Client: The target is a response regulatory domain-containing protein from Cyanobacteriota, with this sequence: MSKTVLIVDDEADALAIAVLALQMKTDWILLQASSGHQALEIILEQKPDLILLDMMMPDMDGRATLKKIREKYDSQALPVILVTAKVQPISQTGIDPNDVTTVFIKPFRPLELADQIRTVLGWSN

The starting nanobody is: QVQLVESGGGLVQAGGSLRLSCAASGFTLSKFSAAWFRRAPGKEREFVAAIRPGDGPTYYADSVKGRFTISRDHAKNTVSLQMNSLRPEDTAVYYCAALLPYGAPVDEEENYDYWGQGTRVTVSA

Computed backbone of the complex, before any changes:
């Protein structure tokens, strides 16, 4: 059964890289948002099976977006993988580790992204 | 509340074996990279071994490679360190640690989110 994945990133190049990487290796339905606000609108219309959520976005960053998501969906109902260019302990970010599946570090290695997602979510090929 | 608790430390003769265990509560340890670090008397804390989320790849410091094995027990929410062919220089306090960001370097202690209190291992000549 095909999965629906929402990718949220305000940087167009980063968004395009993630989309291309997943298109190369999956039949997943890929939804795209360029902001936290747009992501929340999309989620209301169509609940995805996974959100890839960038941490650093203007106005409504990944932490704020995650908080809004968790007001309606627990982590089992809607998995979220946070995405960041910065390696730092999640304990320093104020994010509850139970609210996310994991954190991915950018830039992605395109040939590996889909398999990394499958591994952390327990999805089959 | 997130907690890591080590056990299994003690006194052992050189050439002997010992098995350390690290139990997690308040989160699912298998979604984290888990690691062992150690601090020998008068020395800085150093990396010993790590395992990536799930049944992911393992990594070892050169000084323990071939002698130590890190493993998980998903049902018990634990990580273990099997230490064989122990030497006096393996004497240290051993710390369990957990790292959420996928792909962050596992051998850099500053990246780790959560730490146990440590368990003492003494290897007598």
């Amino acid at each position: 059964m095909s999965k629906t994945v929402l990718i949220v990133d305000d940087e167009a190049d980063a968004l395009a890289i993630a989309v291309l990487a997943l298109q190369m290796k999956t039949d997943w339905i890929l939804l795209q948002a360029s902001s936290g606000h747009q992501a929340l609108e999309i989620i209301l219309e169509q609940k995805p099976d996974l959100i890839l959520l960038d941490m650093m976005m203007p106005d409504m960053d990944g932490r704020a977006t995650l908080k809004k998501i968790r007001e309606k969906y627990d982590s089992q109902a809607l998995p979220v993988i946070l995405v960041t260019a910065k390696v730092q302990p999640i304990s320093q970010t104020g994010i509850d580790p139970n609210d996310v599946t994991t954190v991915f570090i950018k830039p992605f290695r395109p040939l590996e992204l889909a398999d990394q997602i499958r591994t952390v979510l327990g999805w089959s090929n | 509340q997130v907690q890591l608790v080590e056990s299994g430390g003690g006194l052992v003769q050189a050439g002997g074996s010992l098995r350390l265990s690290c139990a997690a509560s308040g989160f699912t340890l298998s979604k984290f990279s888990a690691a062992w670090f150690r601090r020998a008397p008068g020395k800085e804390r150093e990396f010993v071994a790590a395992i990536r989320p799930g049944d992911g790849p393992t990594y070892y410091a050169d000084s323990v490679k071939g002698r130590f094995t890190i493993s998980r027990d998903h049902a018990k929410n634990t990580v273990s360190l099997q230490m064989n062919s122990l030497r006096p220089e393996d004497t240290a306090v051993y710390y369990c640690a957990a790292l959420l960001p996928y792909g962050a370097p596992v051998d850099e202690e500053e990246n780790y989110d959560y730490w146990g209190q440590g368990t003492r291992v003494t290897v007598s000549a």

Consultant: Every structure and effect discussed here is a prediction, and none comes from a measurement.

Client: The first round pairs the nanobody mutations K31W and Y102Q. What happens?

Consultant: K31, in CDR1, hydrogen-bonds to the target backbone at P97 and V100. Y102, in CDR3, pairs its backbone with target V103 and rests against F104, Q116 and V120. Together, the mutations are predicted to weaken binding greatly, so the starting design stays the baseline. No reliable bound arrangement emerges, and this round cannot separate the two effects.

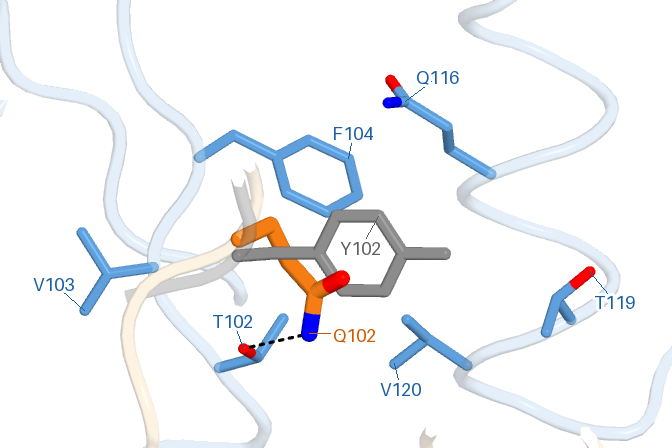
Y102Q is shown with the old side chain in gray, the new one in orange, and target residues including F104, Q116 and V120 in blue. In every panel, a dashed line is a polar contact in that particular model; the text goes by what most predictions agree on, which may be fewer bonds.

Client: What about K31L alone?

Consultant: This replaces the lysine that bonds to target P97 and V100. Predicted affinity decreases, and lysine stays. The binding geometry is uncertain, but leucine has no side-chain hydrogen-bond donor, which probably costs it those backbone bonds.

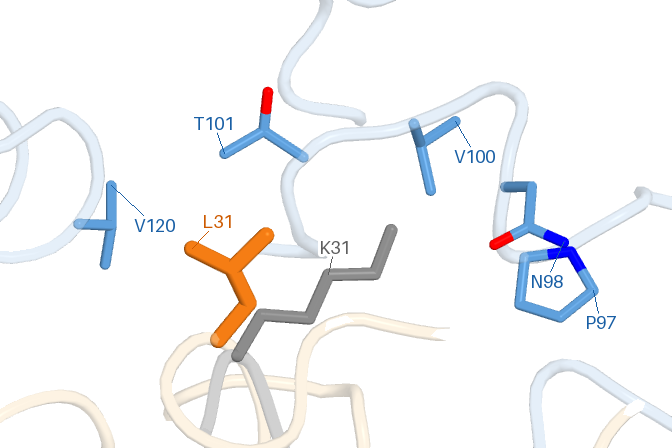
K31L appears beside target P97, N98, V100 and T101.

Client: How does Y114V fare?

Consultant: Y114, in CDR3, lies against target S91 and P97. The variant is far less likely to bind, by the model, and is dropped. It has no dependable placement on the target. A short, branched valine presumably cannot cover the surface that the ring spans.

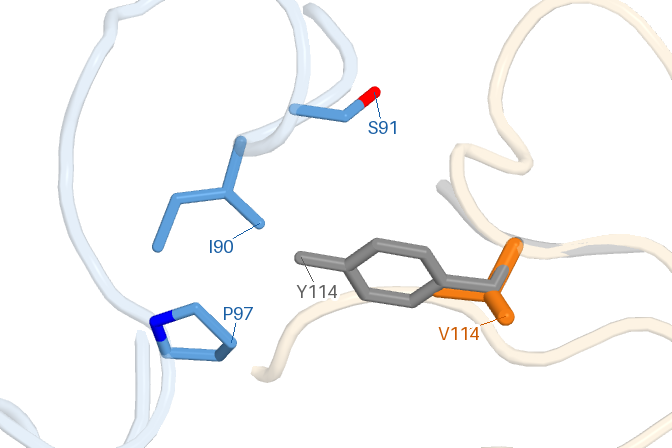
Y114V is laid onto the earlier design's pose, near target I90, S91 and P97.

Client: And L100T?

Consultant: L100, also in CDR3, nestles among target I90, P97, T102 and V103, and its backbone bonds to T102. Predicted affinity is much lower with threonine, so leucine remains. The new contacts cannot be assigned, though a smaller, polar side chain seems poorly suited to this largely nonpolar patch.

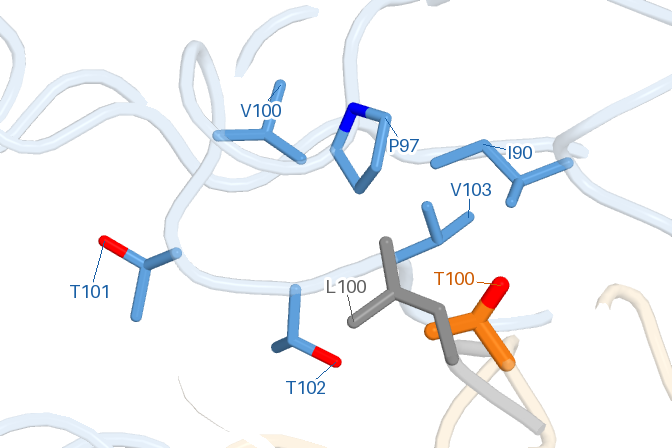
L100T is drawn among target I90, P97, T102 and V103.

Client: What does Y102F do?

Consultant: It removes the hydroxyl from the ring that meets target F104, Q116 and V120. Predicted affinity is essentially unchanged, and the baseline keeps tyrosine. Phenylalanine retains those contacts and the backbone bond to target V103, suggesting that the hydroxyl contributes little.

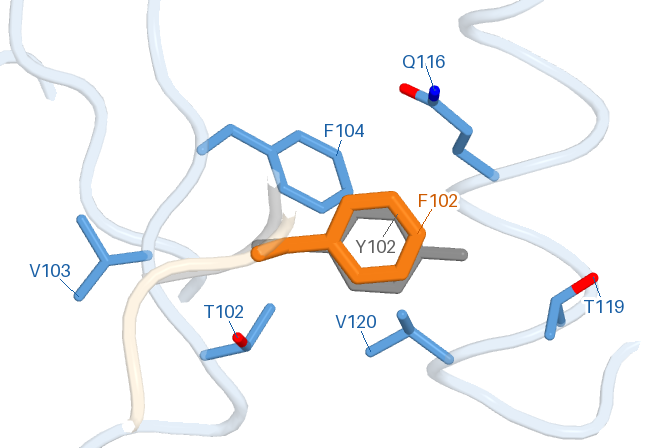
Y102F is seen with target V103, F104, Q116 and V120.

Client: Suppose Y102A comes with D113L?

Consultant: Besides that same ring, this changes D113 in CDR3, which sits against target P89 and I90 and hydrogen-bonds with I90 and S91. The pair is predicted to diminish binding sharply and is not kept. The modelled complex is too uncertain to read. Losing the ring's packing, the aspartate's side-chain bonds or both could be responsible.

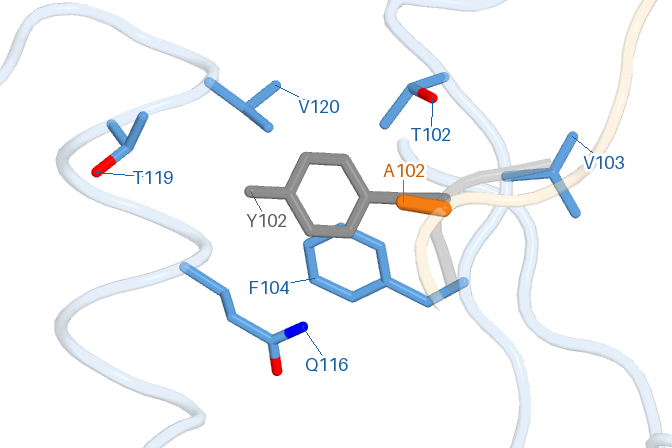
This view shows Y102A near target V103, F104, Q116 and V120.

Client: What comes of F32V?

Consultant: F32, in CDR1, only grazes target P97. Predicted affinity decreases steeply, so phenylalanine stays. No clear binding mode emerges, and that faint contact does not explain so large a loss. The ring may help support the nanobody's own loops.

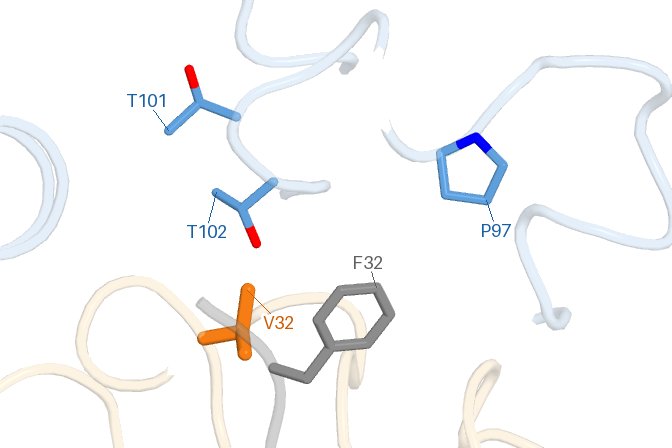
F32V is pictured with target P97, T101 and T102.

Client: How about G26T together with Y102E?

Consultant: G26, in CDR1, bonds through its backbone to target N98, while Y102 covers the patch around target F104 and V120. By the model, this variant is less likely to bind, and the baseline holds. Its placement is unresolved. Threonine might strain the loop, or glutamate might put charge against nonpolar surface, but neither effect is isolated.

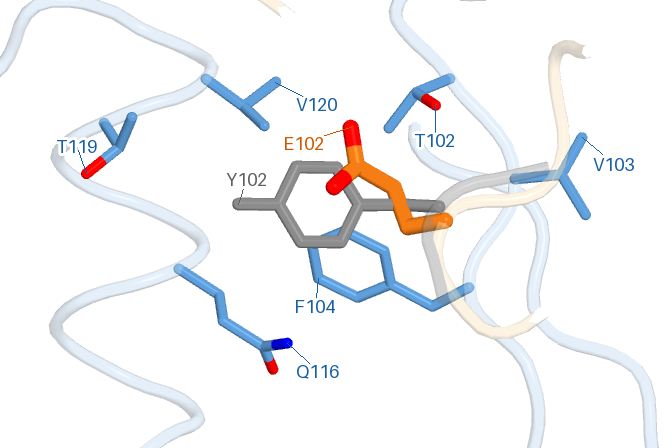
Y102E is displayed alongside target F104, Q116, T119 and V120.

Client: What does K31W do by itself?

Consultant: Here only the lysine that reaches the backbone of target P97 and V100 changes. The mutation is predicted to weaken binding greatly and is discarded, so it can cause a large loss without Y102Q. There are no trustworthy contacts to inspect. Tryptophan probably cannot reproduce lysine's bonds, and its bulk may explain why it costs more than leucine.

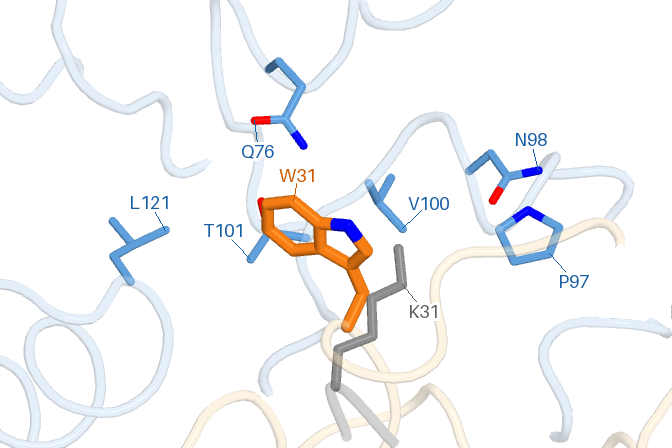
K31W is shown amid target residues including P97, N98, V100 and T101.

Client: And Y112F?

Consultant: Y112, in CDR3, just brushes target P89. Removing its hydroxyl is predicted to strengthen binding, and Y112F enters the baseline. Phenylalanine makes the same marginal contact, so the interface offers no clear explanation.

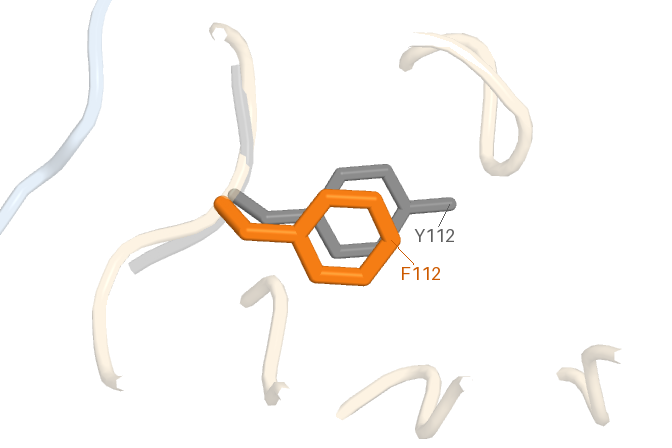
Y112F is shown with no target residue near enough to draw.

Client: On that baseline, what does K31R give?

Consultant: K31 still bonds to the backbone of target P97 and V100, and here it also leans on T101. Predicted affinity is about the same, so lysine is retained. Arginine preserves the hydrogen bonds but loses the packing on target T101. Set beside leucine and tryptophan, this suggests the position needs a long, positively charged donor for backbone carbonyls.

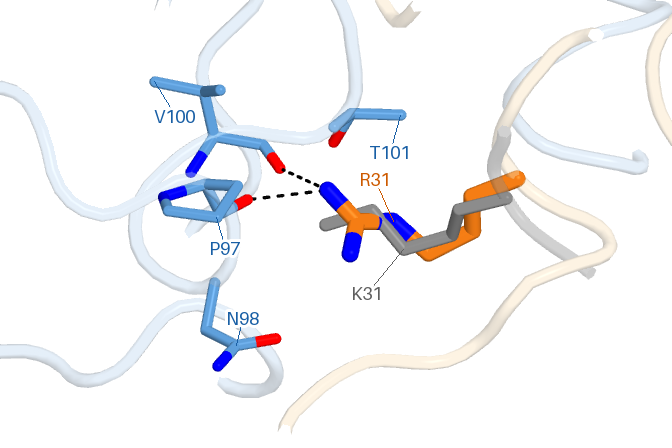
K31R is drawn next to target P97, N98, V100 and T101.

Client: What happens with P101A?

Consultant: P101, in CDR3, touches V103 on a target strand. Predicted affinity increases greatly, and P101A joins Y112F in the baseline. Alanine keeps the contact with V103. Elsewhere, nanobody Y114 gains packing against target I90, while nanobody D113 loses its bond to the backbone of target S91. Proline restricts backbone geometry, so alanine may let its neighbors L100 and Y102 settle more comfortably along the strand.

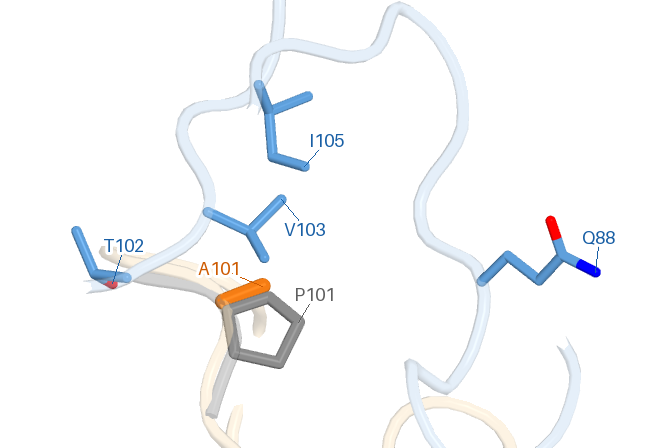
P101A appears with target Q88, T102, V103 and I105.

Client: What is the effect of F112W?

Consultant: F112 has only a glancing contact with target P89. With tryptophan, predicted affinity is lower, and phenylalanine stays. The larger ring still scarcely reaches P89, while nanobody L100 picks up contact with target P97. These contacts do not account for the loss, though the position seems to prefer a plain ring to a larger or more polar one.

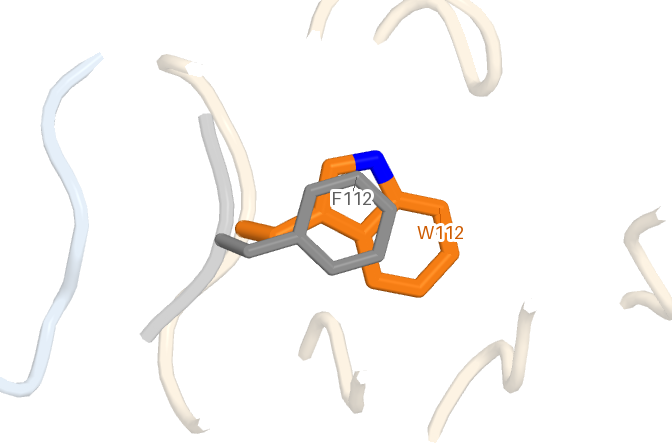
F112W is pictured without target residues, as none lies close enough.

Client: How do G26L and F32M do together?

Consultant: In this baseline, G26 bonds through its backbone to target N98, and F32 rests fully against target P97. The combination is much less likely to bind, by the model, and is set aside. Leucine keeps the backbone bond, methionine only skims P97, and nanobody L100 gains contact with that proline. Losing the ring would fit the F32V result, but replacing a flexible glycine could also contribute.

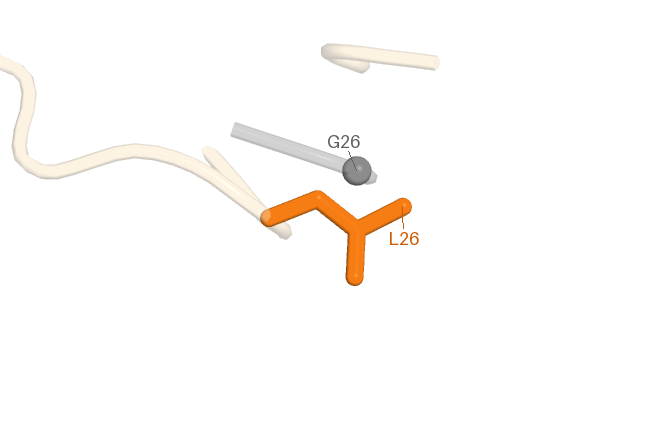
G26L is seen with no target residue within drawing distance.

Client: What about P53R with G103L?

Consultant: Neither P53, in CDR2, nor G103, in CDR3, has a consistent contact with the target. The pair is predicted to boost binding, and both mutations enter the baseline. R53 hydrogen-bonds to target T102 and lies against V120, while L103 lightly touches target Q116. Arginine's reach offers a plausible explanation, but the gain cannot be assigned to either mutation alone.

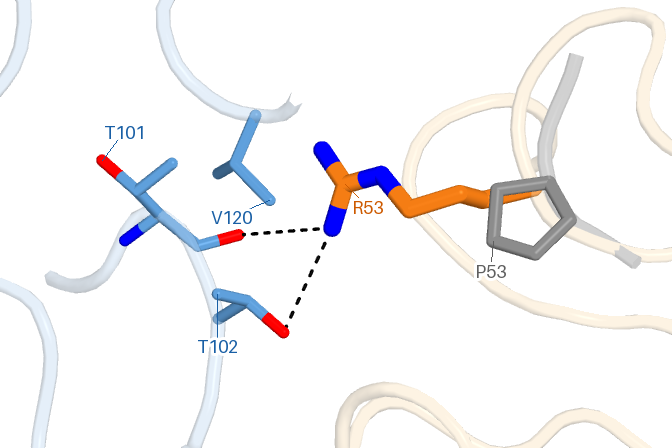
P53R is displayed with target T101, T102 and V120.

Client: And Y102R?

Consultant: The tyrosine still pairs with the backbone of target V103 and contacts F104, Q116 and V120. Predicted affinity is far lower, so the baseline stands. Arginine keeps the backbone bond and the contacts with target F104 and V120, but loses Q116. A flexible, charged chain probably suits this mostly nonpolar patch less well than the ring of tyrosine or phenylalanine.

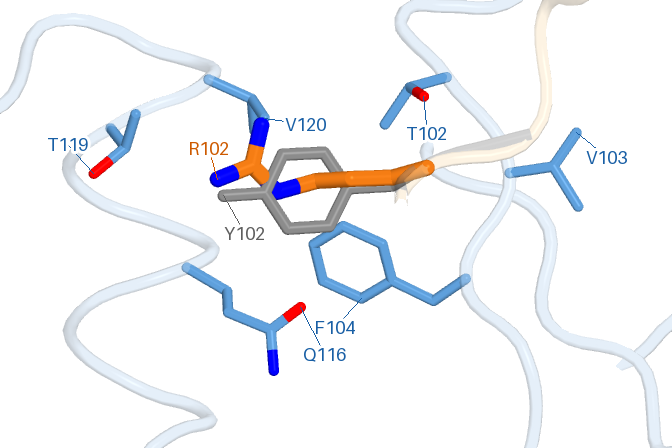
Y102R is shown beside target V103, F104, Q116 and V120.

Client: What does R53Y change?

Consultant: It replaces the arginine that bonds to target T102 and leans on V120. The mutation is predicted to weaken binding, and arginine stays. Tyrosine loses the hydrogen bond and only brushes target T119 and V120. Since L103 is present in both designs, this supports a contribution from arginine, whose flexible chain may reach where a rigid ring cannot.

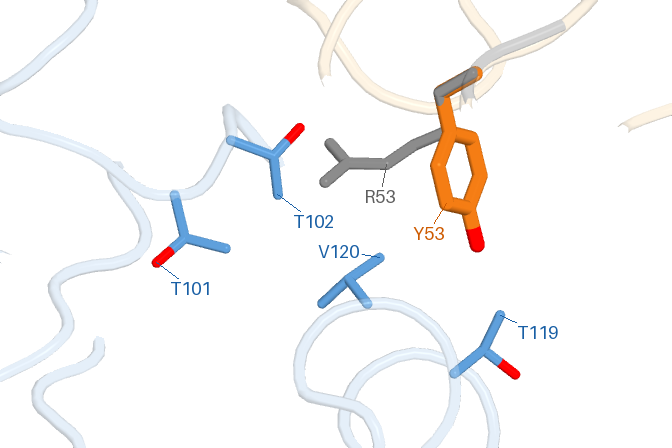
R53Y is drawn near target T101, T102, T119 and V120.

Client: Which design comes out best overall?

Consultant: The one carrying P53R, P101A, G103L and Y112F. Its predicted affinity is far higher than that of the starting nanobody, and its interface is modelled with confidence. Its sequence is: QVQLVESGGGLVQAGGSLRLSCAASGFTLSKFSAAWFRRAPGKEREFVAAIRRGDGPTYYADSVKGRFTISRDHAKNTVSLQMNSLRPEDTAVYYCAALLAYLAPVDEEENFDYWGQGTRVTVSA

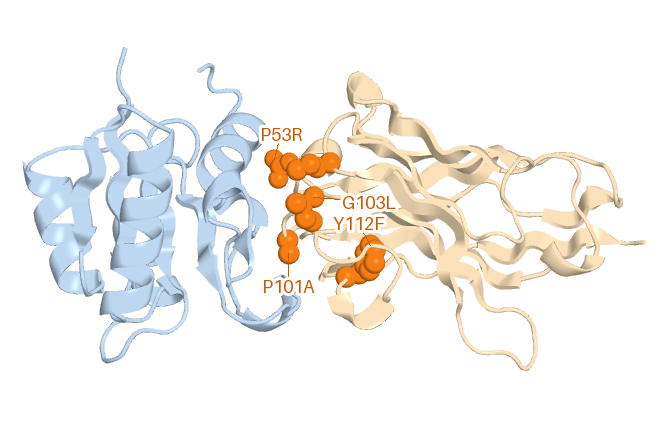
The whole final complex has the target in pale blue, the nanobody in pale orange, and the side chains that differ from the start as orange spheres.

Client: So what does this target want from a binder?

Consultant: The predictions favor a CDR3 that hydrogen-bonds along the target strand around V103 and covers the nonpolar surface beside it. On the nanobody, that means leucine at 100, alanine in preference to proline at 101, and tyrosine or phenylalanine at 102. They also favor keeping Y114 against target I90, S91 and P97. Nanobody D113 adds hydrogen bonds nearby, though its contribution is never isolated, and neither is that of G26 or L103.

Around this core, the predictions favor long, positively charged donors: lysine or arginine at 31 for the backbone of target P97 and V100, and arginine at 53 for target T102. Phenylalanine is preferred at 32 and 112, for reasons the contacts leave largely unexplained.

They argue against leucine or tryptophan at 31, valine at 32 or 114, tyrosine at 53, threonine at 100 and tryptophan at 112. Giving up the ring at 102 also looks costly, although only arginine shows this without a second mutation.